Side-chain swaps in a minibinder against a DUF3299 domain-containing protein

The target is a DUF3299 domain-containing protein from a Saprospiraceae bacterium.

Target sequence: MLFLISFTRSNPLCDHTTKNVLFQPDHIVHSHYFENVENGYIPTLTLHNQQLKIKDTINWKILNQLEYKEQEHDAYGTVMMPVFSKEVKAFDKKRVVIKGYILPVDRKTYALSKNVYAACFFCGKAGPETVMGLTFKESPGRIKMDTYATISGILKINGTDVEDWMYSLTDVEIIHMKE

Starting binder sequence: MTVLEQLTELQRQVETSDDVDGIIEAFKALLKEEAKKVKNPVIKHEILMLKKMIILGAWEISELADSGDPENQEKAEAMLERYISATYDFFARL

In silico complex, binder last:
């Protein structure tokens, strides 16, 4: 066992000592400004036809309202799986609006994350409740990793399939993308 | 052999091979098999989450390696080394 191998060769990307240029998104310096919109607020002028949908806005604090319980799974045996709050269950199968960082999975498949990818995976800031799978209504074209966006989609919660995301959105549409 | 030994071998392959896609597939397969072997349900859940996060990053690695640009190949290898190292650290703490 030797963590020293990771320190000597492969740890320049996580913030122990030096920032890696490869993962310096220019917009991190401005993230405080953009996170002020994290409450799912939508500007009034575009909302007069959509005011009925503001109440369907969710955020990562609501999605963090879960507990874990043991479940048996044929392929994996006993696994910890989520049990969702009443508030989260009330949004299940409804169109919701949420903000986050878009992460490409492949040409057609994306995820939405509370955090930029590097913070999610390498610095211990991600649990499964901070990421959701995205299925777009129509192909969105190429989206750069860590693009911050406001999106709408139909929420699907998953407390039983260990191979799938615990949260996903289907019929996704992009409302607004930040540069 | 052990998961740590297998991860060390994957790290060596990143240094000696251009086949990042093959290394990524072996890496995903290693995590899937380890998730089946581990009995602790919390650790099993964490291994499966790591696998999902590697899938999210694997597309960018593969695209960089396929570009034909030596600088992008180096970036792809550095990213893959970082993913394997973080996974090594996770298992070494168990």

Every structure here is computed, and every verdict on binding is a prediction from a modelled interface, not a measurement.

1. We begin with p.Asp89Glu, in the binder's fourth helix, which is predicted to be tolerated. Aspartate grazes target Ser6, while the longer glutamate keeps the charge and grazes target Phe7. The binder shifts and its Lys52 leaves target Asp164, with no clear effect on rank. The starting design remains the current lead.

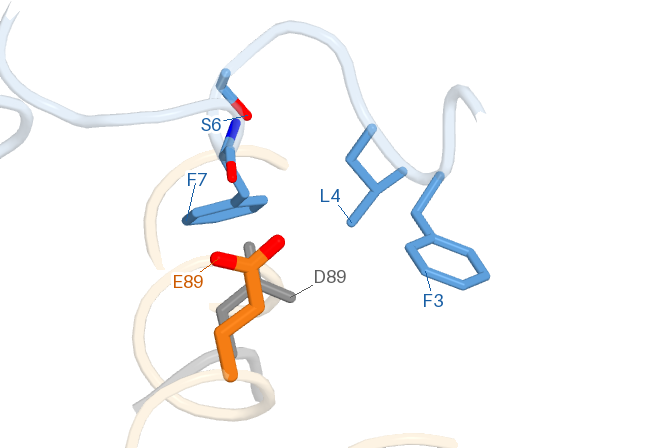
The p.Asp89Glu swap, with the old side chain in gray, the new one in orange, and target Phe3, Leu4, Ser6 and Phe7 in blue. Each close-up shows one of several predicted models, with close polar atoms joined by dashes; some don't hold up in repeat predictions, and the text doesn't count them.

2. With p.Tyr83Phe, also in helix 4, predicted affinity holds about steady. Tyrosine lies against an aromatic patch formed by target Tyr117, Phe121 and Phe122. Phenylalanine keeps Tyr117 and Phe121 in a shifted pose, while binder Leu56 loses target Tyr117. The hydroxyl seems dispensable, but we keep the current lead.

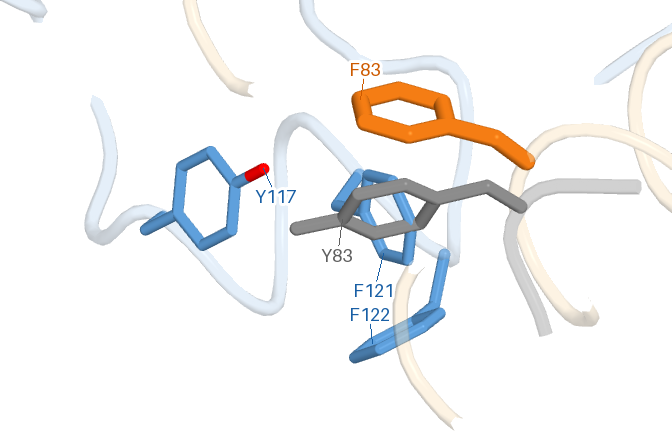
Binder p.Tyr83Phe with target Tyr117, Phe121 and Phe122.

3. The candidate carrying p.Met79Tyr in helix 4 ranks level with the current lead. Methionine has no lasting target contact, and the tyrosine ring only brushes target Phe122. Target Phe121 trades binder Ile54 and Tyr83 for Leu56, so the packing appears merely redistributed. The swap is not retained.

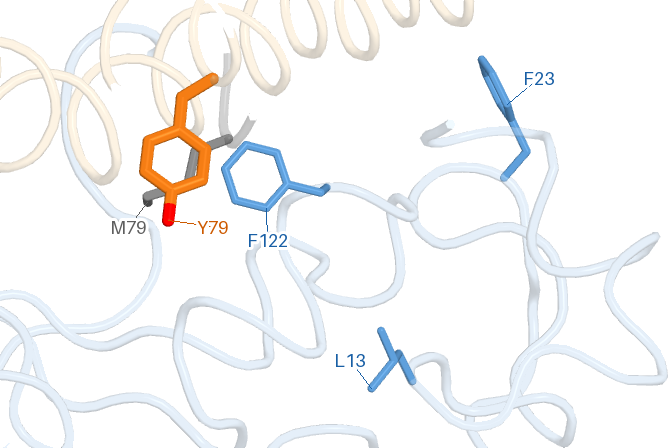
Binder p.Met79Tyr with target Leu13, Phe23 and Phe122.

4. In helix 3, p.Leu48Tyr is predicted to be severely damaging. Leucine rests against target Tyr76, and a larger ring with a polar tip may not fit there. That remains a guess, because this candidate cannot be placed reliably on the target. Leu48 stays.

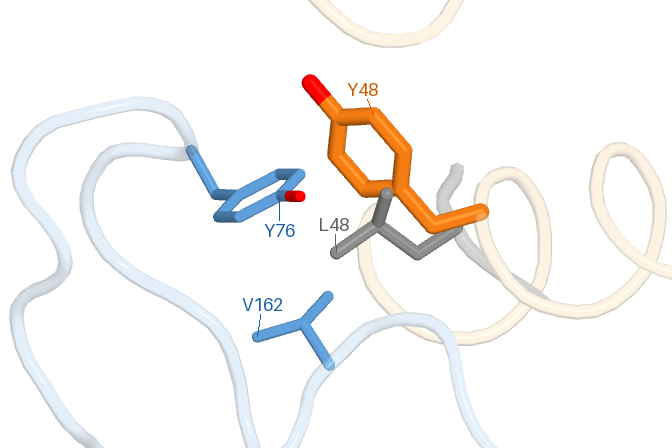
Binder p.Leu48Tyr with target Tyr76 and Val162.

5. Near the end of helix 4, p.Arg93Ala leaves the modelled interaction about as strong as before. Trimming the arginine removes its packing against target Phe3, and as the binder moves, its Arg82 leaves target Phe122. Neither contact looks essential, and the current lead stands.

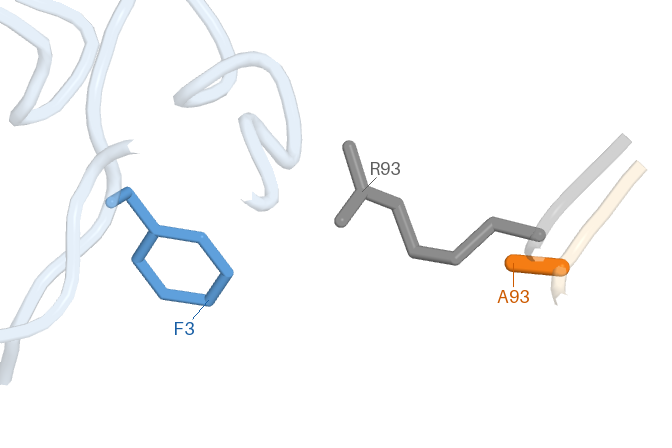
Binder p.Arg93Ala with target Phe3.

6. With p.Trp59Phe in helix 3, predicted affinity increases. Both rings lie against the same target loop, made of Pro104, Val105, Asp106 and Arg107, so the partners alone do not explain the gain. The pose does change, and the smaller ring may let the helix settle more comfortably. This candidate becomes the current lead.

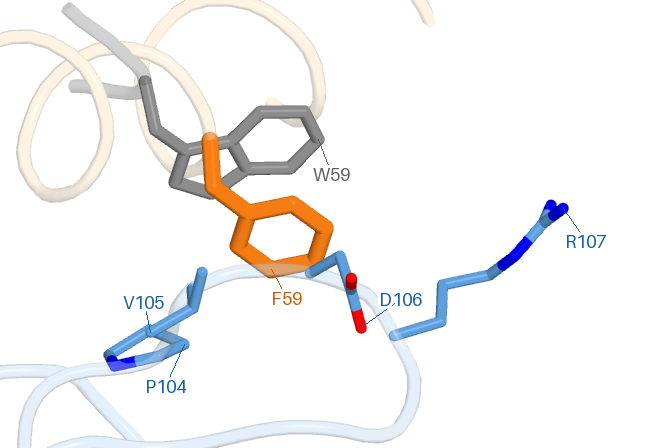
Binder p.Trp59Phe with target Pro104, Val105, Asp106 and Arg107.

7. Early in helix 3, p.Pro41Ser is predicted to be tolerated. Serine preserves proline's packing against target Glu70, Thr78, Val79 and Met80, and adds a hydrogen bond to Glu70. Binder Arg82 also reaches target Leu13. The new bond may only repay the cost of taking polar groups out of water, and we keep Pro41.

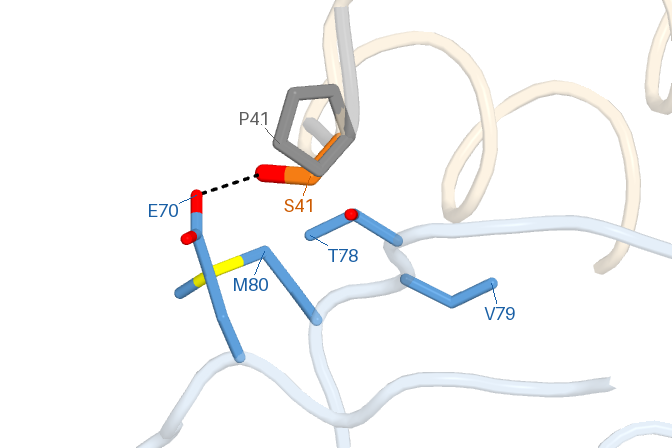
Binder p.Pro41Ser with target Glu70, Thr78, Val79 and Met80.

8. The helix 2 swap p.Lys36Phe makes the modelled interaction much weaker. Lysine lies against target Tyr76, whereas phenylalanine only skims it and Ala75. The repositioned binder gains contacts through Lys32 and His45, but its Pro41 leaves target Glu70, and the hydrogen bonds from its Lys52 to target Val162 and its Met53 to target Tyr117 disappear. A rigid ring probably cannot follow the surface as flexible lysine does. We discard the swap.

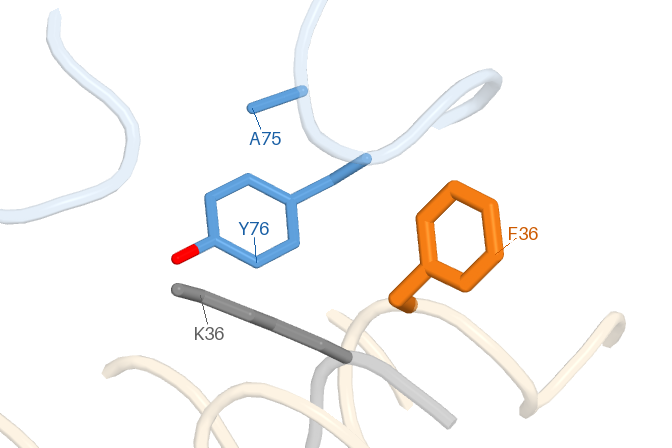
Binder p.Lys36Phe with target Ala75 and Tyr76.

9. Back in helix 3, p.Met53Glu is about equal to the current lead by the score. Methionine touches target Tyr117, Cys120, Phe121 and Ala126, and its backbone hydrogen-bonds to Tyr117. Glutamate, in an altered pose, gives these up for target Phe122. Binder Ile54 and Leu56 also lose some packing, while binder Tyr83 gains a hydrogen bond to target Tyr117. The changes seem to cancel, and the current lead is unchanged.

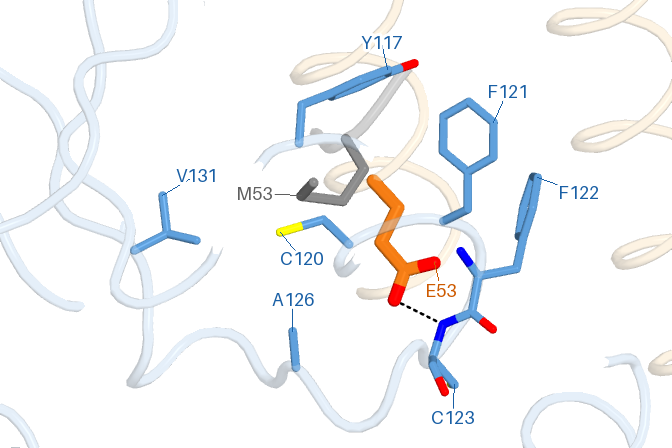
Binder p.Met53Glu with target residues including Tyr117, Cys120, Phe121, Phe122 and Ala126.

10. The candidate with p.Glu46Gln in helix 3 ranks lower. Glutamate makes only glancing contact with target Leu4, and glutamine has no consistent partner once the binder shifts. So faint a contact hardly explains the drop, although the similar shapes of these residues suggest that the charge matters. Glu46 is kept.

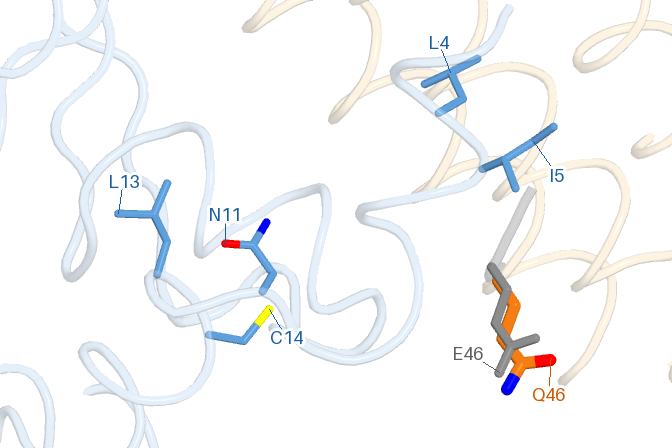
Binder p.Glu46Gln with target Leu4, Ile5, Asn11, Leu13 and Cys14.

11. In helix 4, p.Tyr83Ala is predicted to be advantageous. Tyrosine spans target Tyr117, Phe121 and Phe122, while alanine reaches only Phe121. Binder Ala86 loses that same Phe121, but binder Met79 now settles against target Tyr117. Removing the ring plausibly gives the target's aromatic patch room to fit against the helix. The current lead now carries p.Trp59Phe + p.Tyr83Ala.

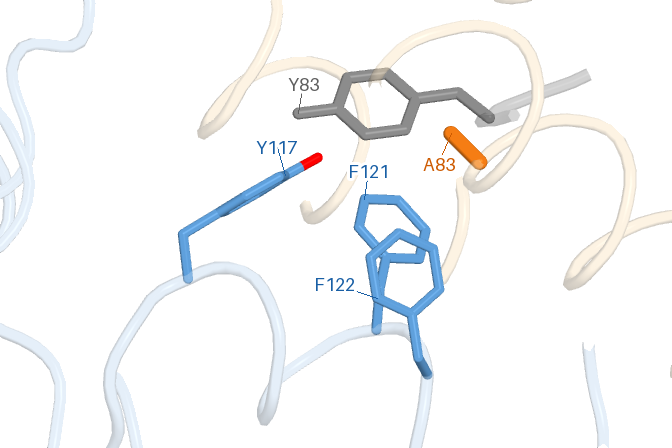
Binder p.Tyr83Ala with target Tyr117, Phe121 and Phe122.

12. At the same position, p.Ala83Val decreases predicted affinity. Alanine's packing against target Phe121 gives way to a light touch on Phe122, and binder Met79 loses target Tyr117. Valine branches close to the backbone and suits helices less well. Taken with tyrosine and phenylalanine, it suggests that this site prefers a very small side chain, and Ala83 stays.

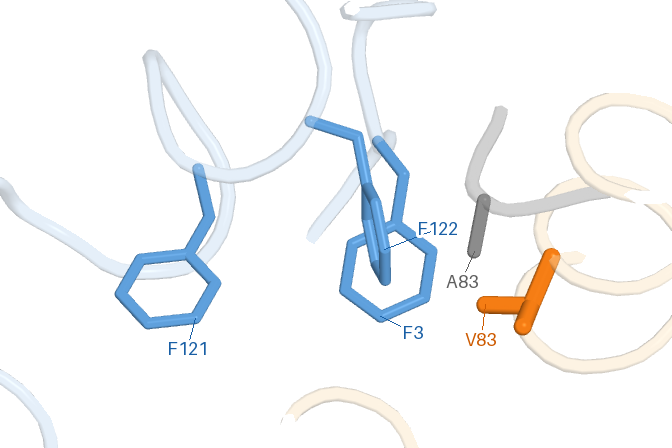
Binder p.Ala83Val with target Phe3, Phe121 and Phe122.

13. Over in helix 1, p.Gln11Met is inferior by the score. Neither side chain holds a contact with the target, so any effect is presumably indirect. The binder moves, gaining packing through His45, Glu46 and Leu48, while its Pro41 leaves target Glu70, its Met49 leaves target Gly127, and its Lys52 loses the hydrogen bond to target Val162. The contacts do not reveal why it moves. We keep Gln11.

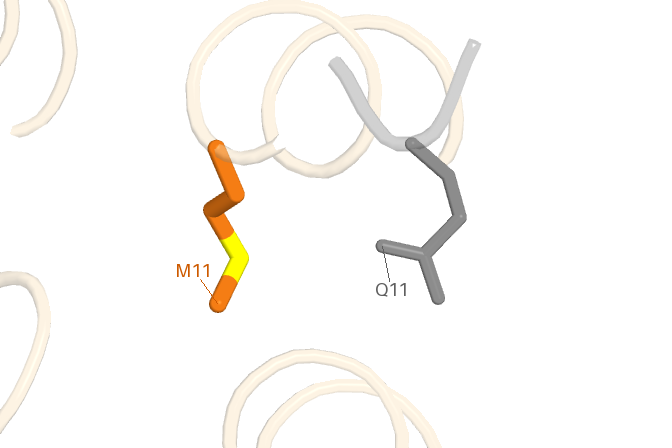
Binder p.Gln11Met, with the old binder laid onto the new pose and no target residue near enough to draw.

14. With p.Ile54Tyr in helix 3, the modelled interaction gets weaker. Isoleucine sits against target Phe121, but tyrosine scarcely reaches Phe122. In the changed pose, binder Met53 loses its backbone hydrogen bond to target Tyr117, and binder Pro41 and Met49 part from target Glu70 and Gly127. The ring is probably too bulky beside the aromatic patch, and the swap is dropped.

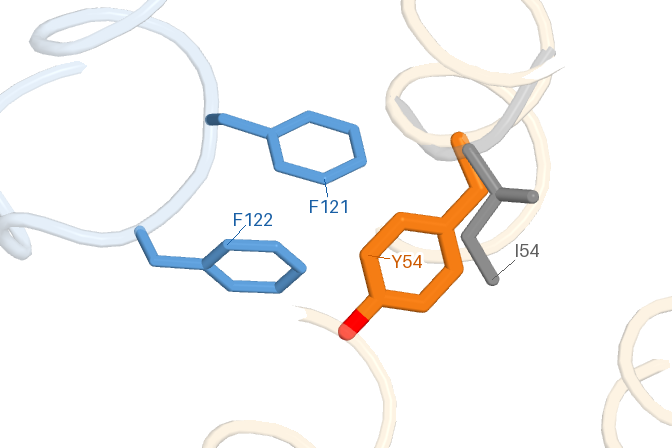
Binder p.Ile54Tyr with target Phe121 and Phe122.

15. The helix 3 swap p.Met53Glu, made now with Ala83 in place, ranks higher than the current lead. Methionine lies against target Phe121 and Ala126. Glutamate lies against Phe121 and Phe122 and hydrogen-bonds to the Phe122 backbone, while its own backbone keeps the bond to target Tyr117. As the pose adjusts, binder Arg82 exchanges packing on target Phe122 for a hydrogen bond to the Phe121 backbone. Binder His45 gains target Pro128, Ala83 gains Phe122, and Ile54 loses Phe121. Only position 83 distinguishes this candidate from candidate 9, so removing the tyrosine probably lets glutamate reach a polar partner. The swap is kept.

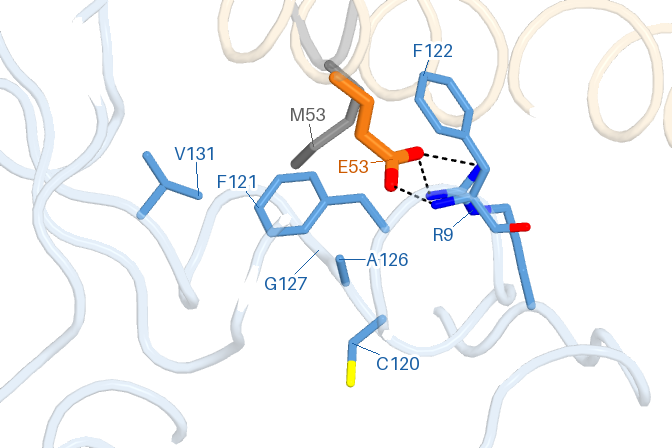
Binder p.Met53Glu with target residues including Cys120, Phe121, Phe122 and Ala126.

The best design overall carries p.Met53Glu + p.Trp59Phe + p.Tyr83Ala. It ranks far higher than the starting design, and its interface is predicted with confidence.

Final binder sequence: MTVLEQLTELQRQVETSDDVDGIIEAFKALLKEEAKKVKNPVIKHEILMLKKEIILGAFEISELADSGDPENQEKAEAMLERAISATYDFFARL

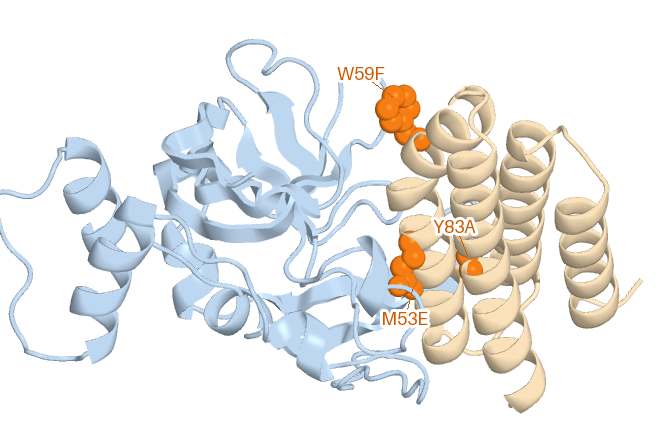
The whole final complex, with the target in pale blue, the binder in pale orange, and side chains that differ from the start as orange spheres.

So what does this target want from a binder? The predictions favor an interface carried by helix 3, with support from helices 2 and 4. At one end, binder Ala35, Lys36, Lys44 and Leu48 gather around target Tyr76, with flexible lysine preferred at 36 and aliphatic leucine at 48. Nearby, position 41 accepts proline or serine. Binder Lys44, His45 and Lys52 offer polar side chains to the target backbone at Tyr76, Met80 and Val162, and binder Leu56 fills a hydrophobic site including target Leu103 and Trp165, although no swap tests these positions. At the other end, phenylalanine is favored over tryptophan at binder position 59, and binder Glu63, also untested, forms a salt bridge with target Arg142.

Around target Tyr117, Phe121 and Phe122, the predictions favor leaving room and bonding to the backbone. That means alanine at binder position 83 together with glutamate at 53, with Arg82 reaching the backbone of target Ala118, Ala119 and Phe121. They disfavor the aromatic swaps at binder positions 36, 48 and 54, valine in place of Ala83, glutamine in place of the charged Glu46, and methionine in place of Gln11.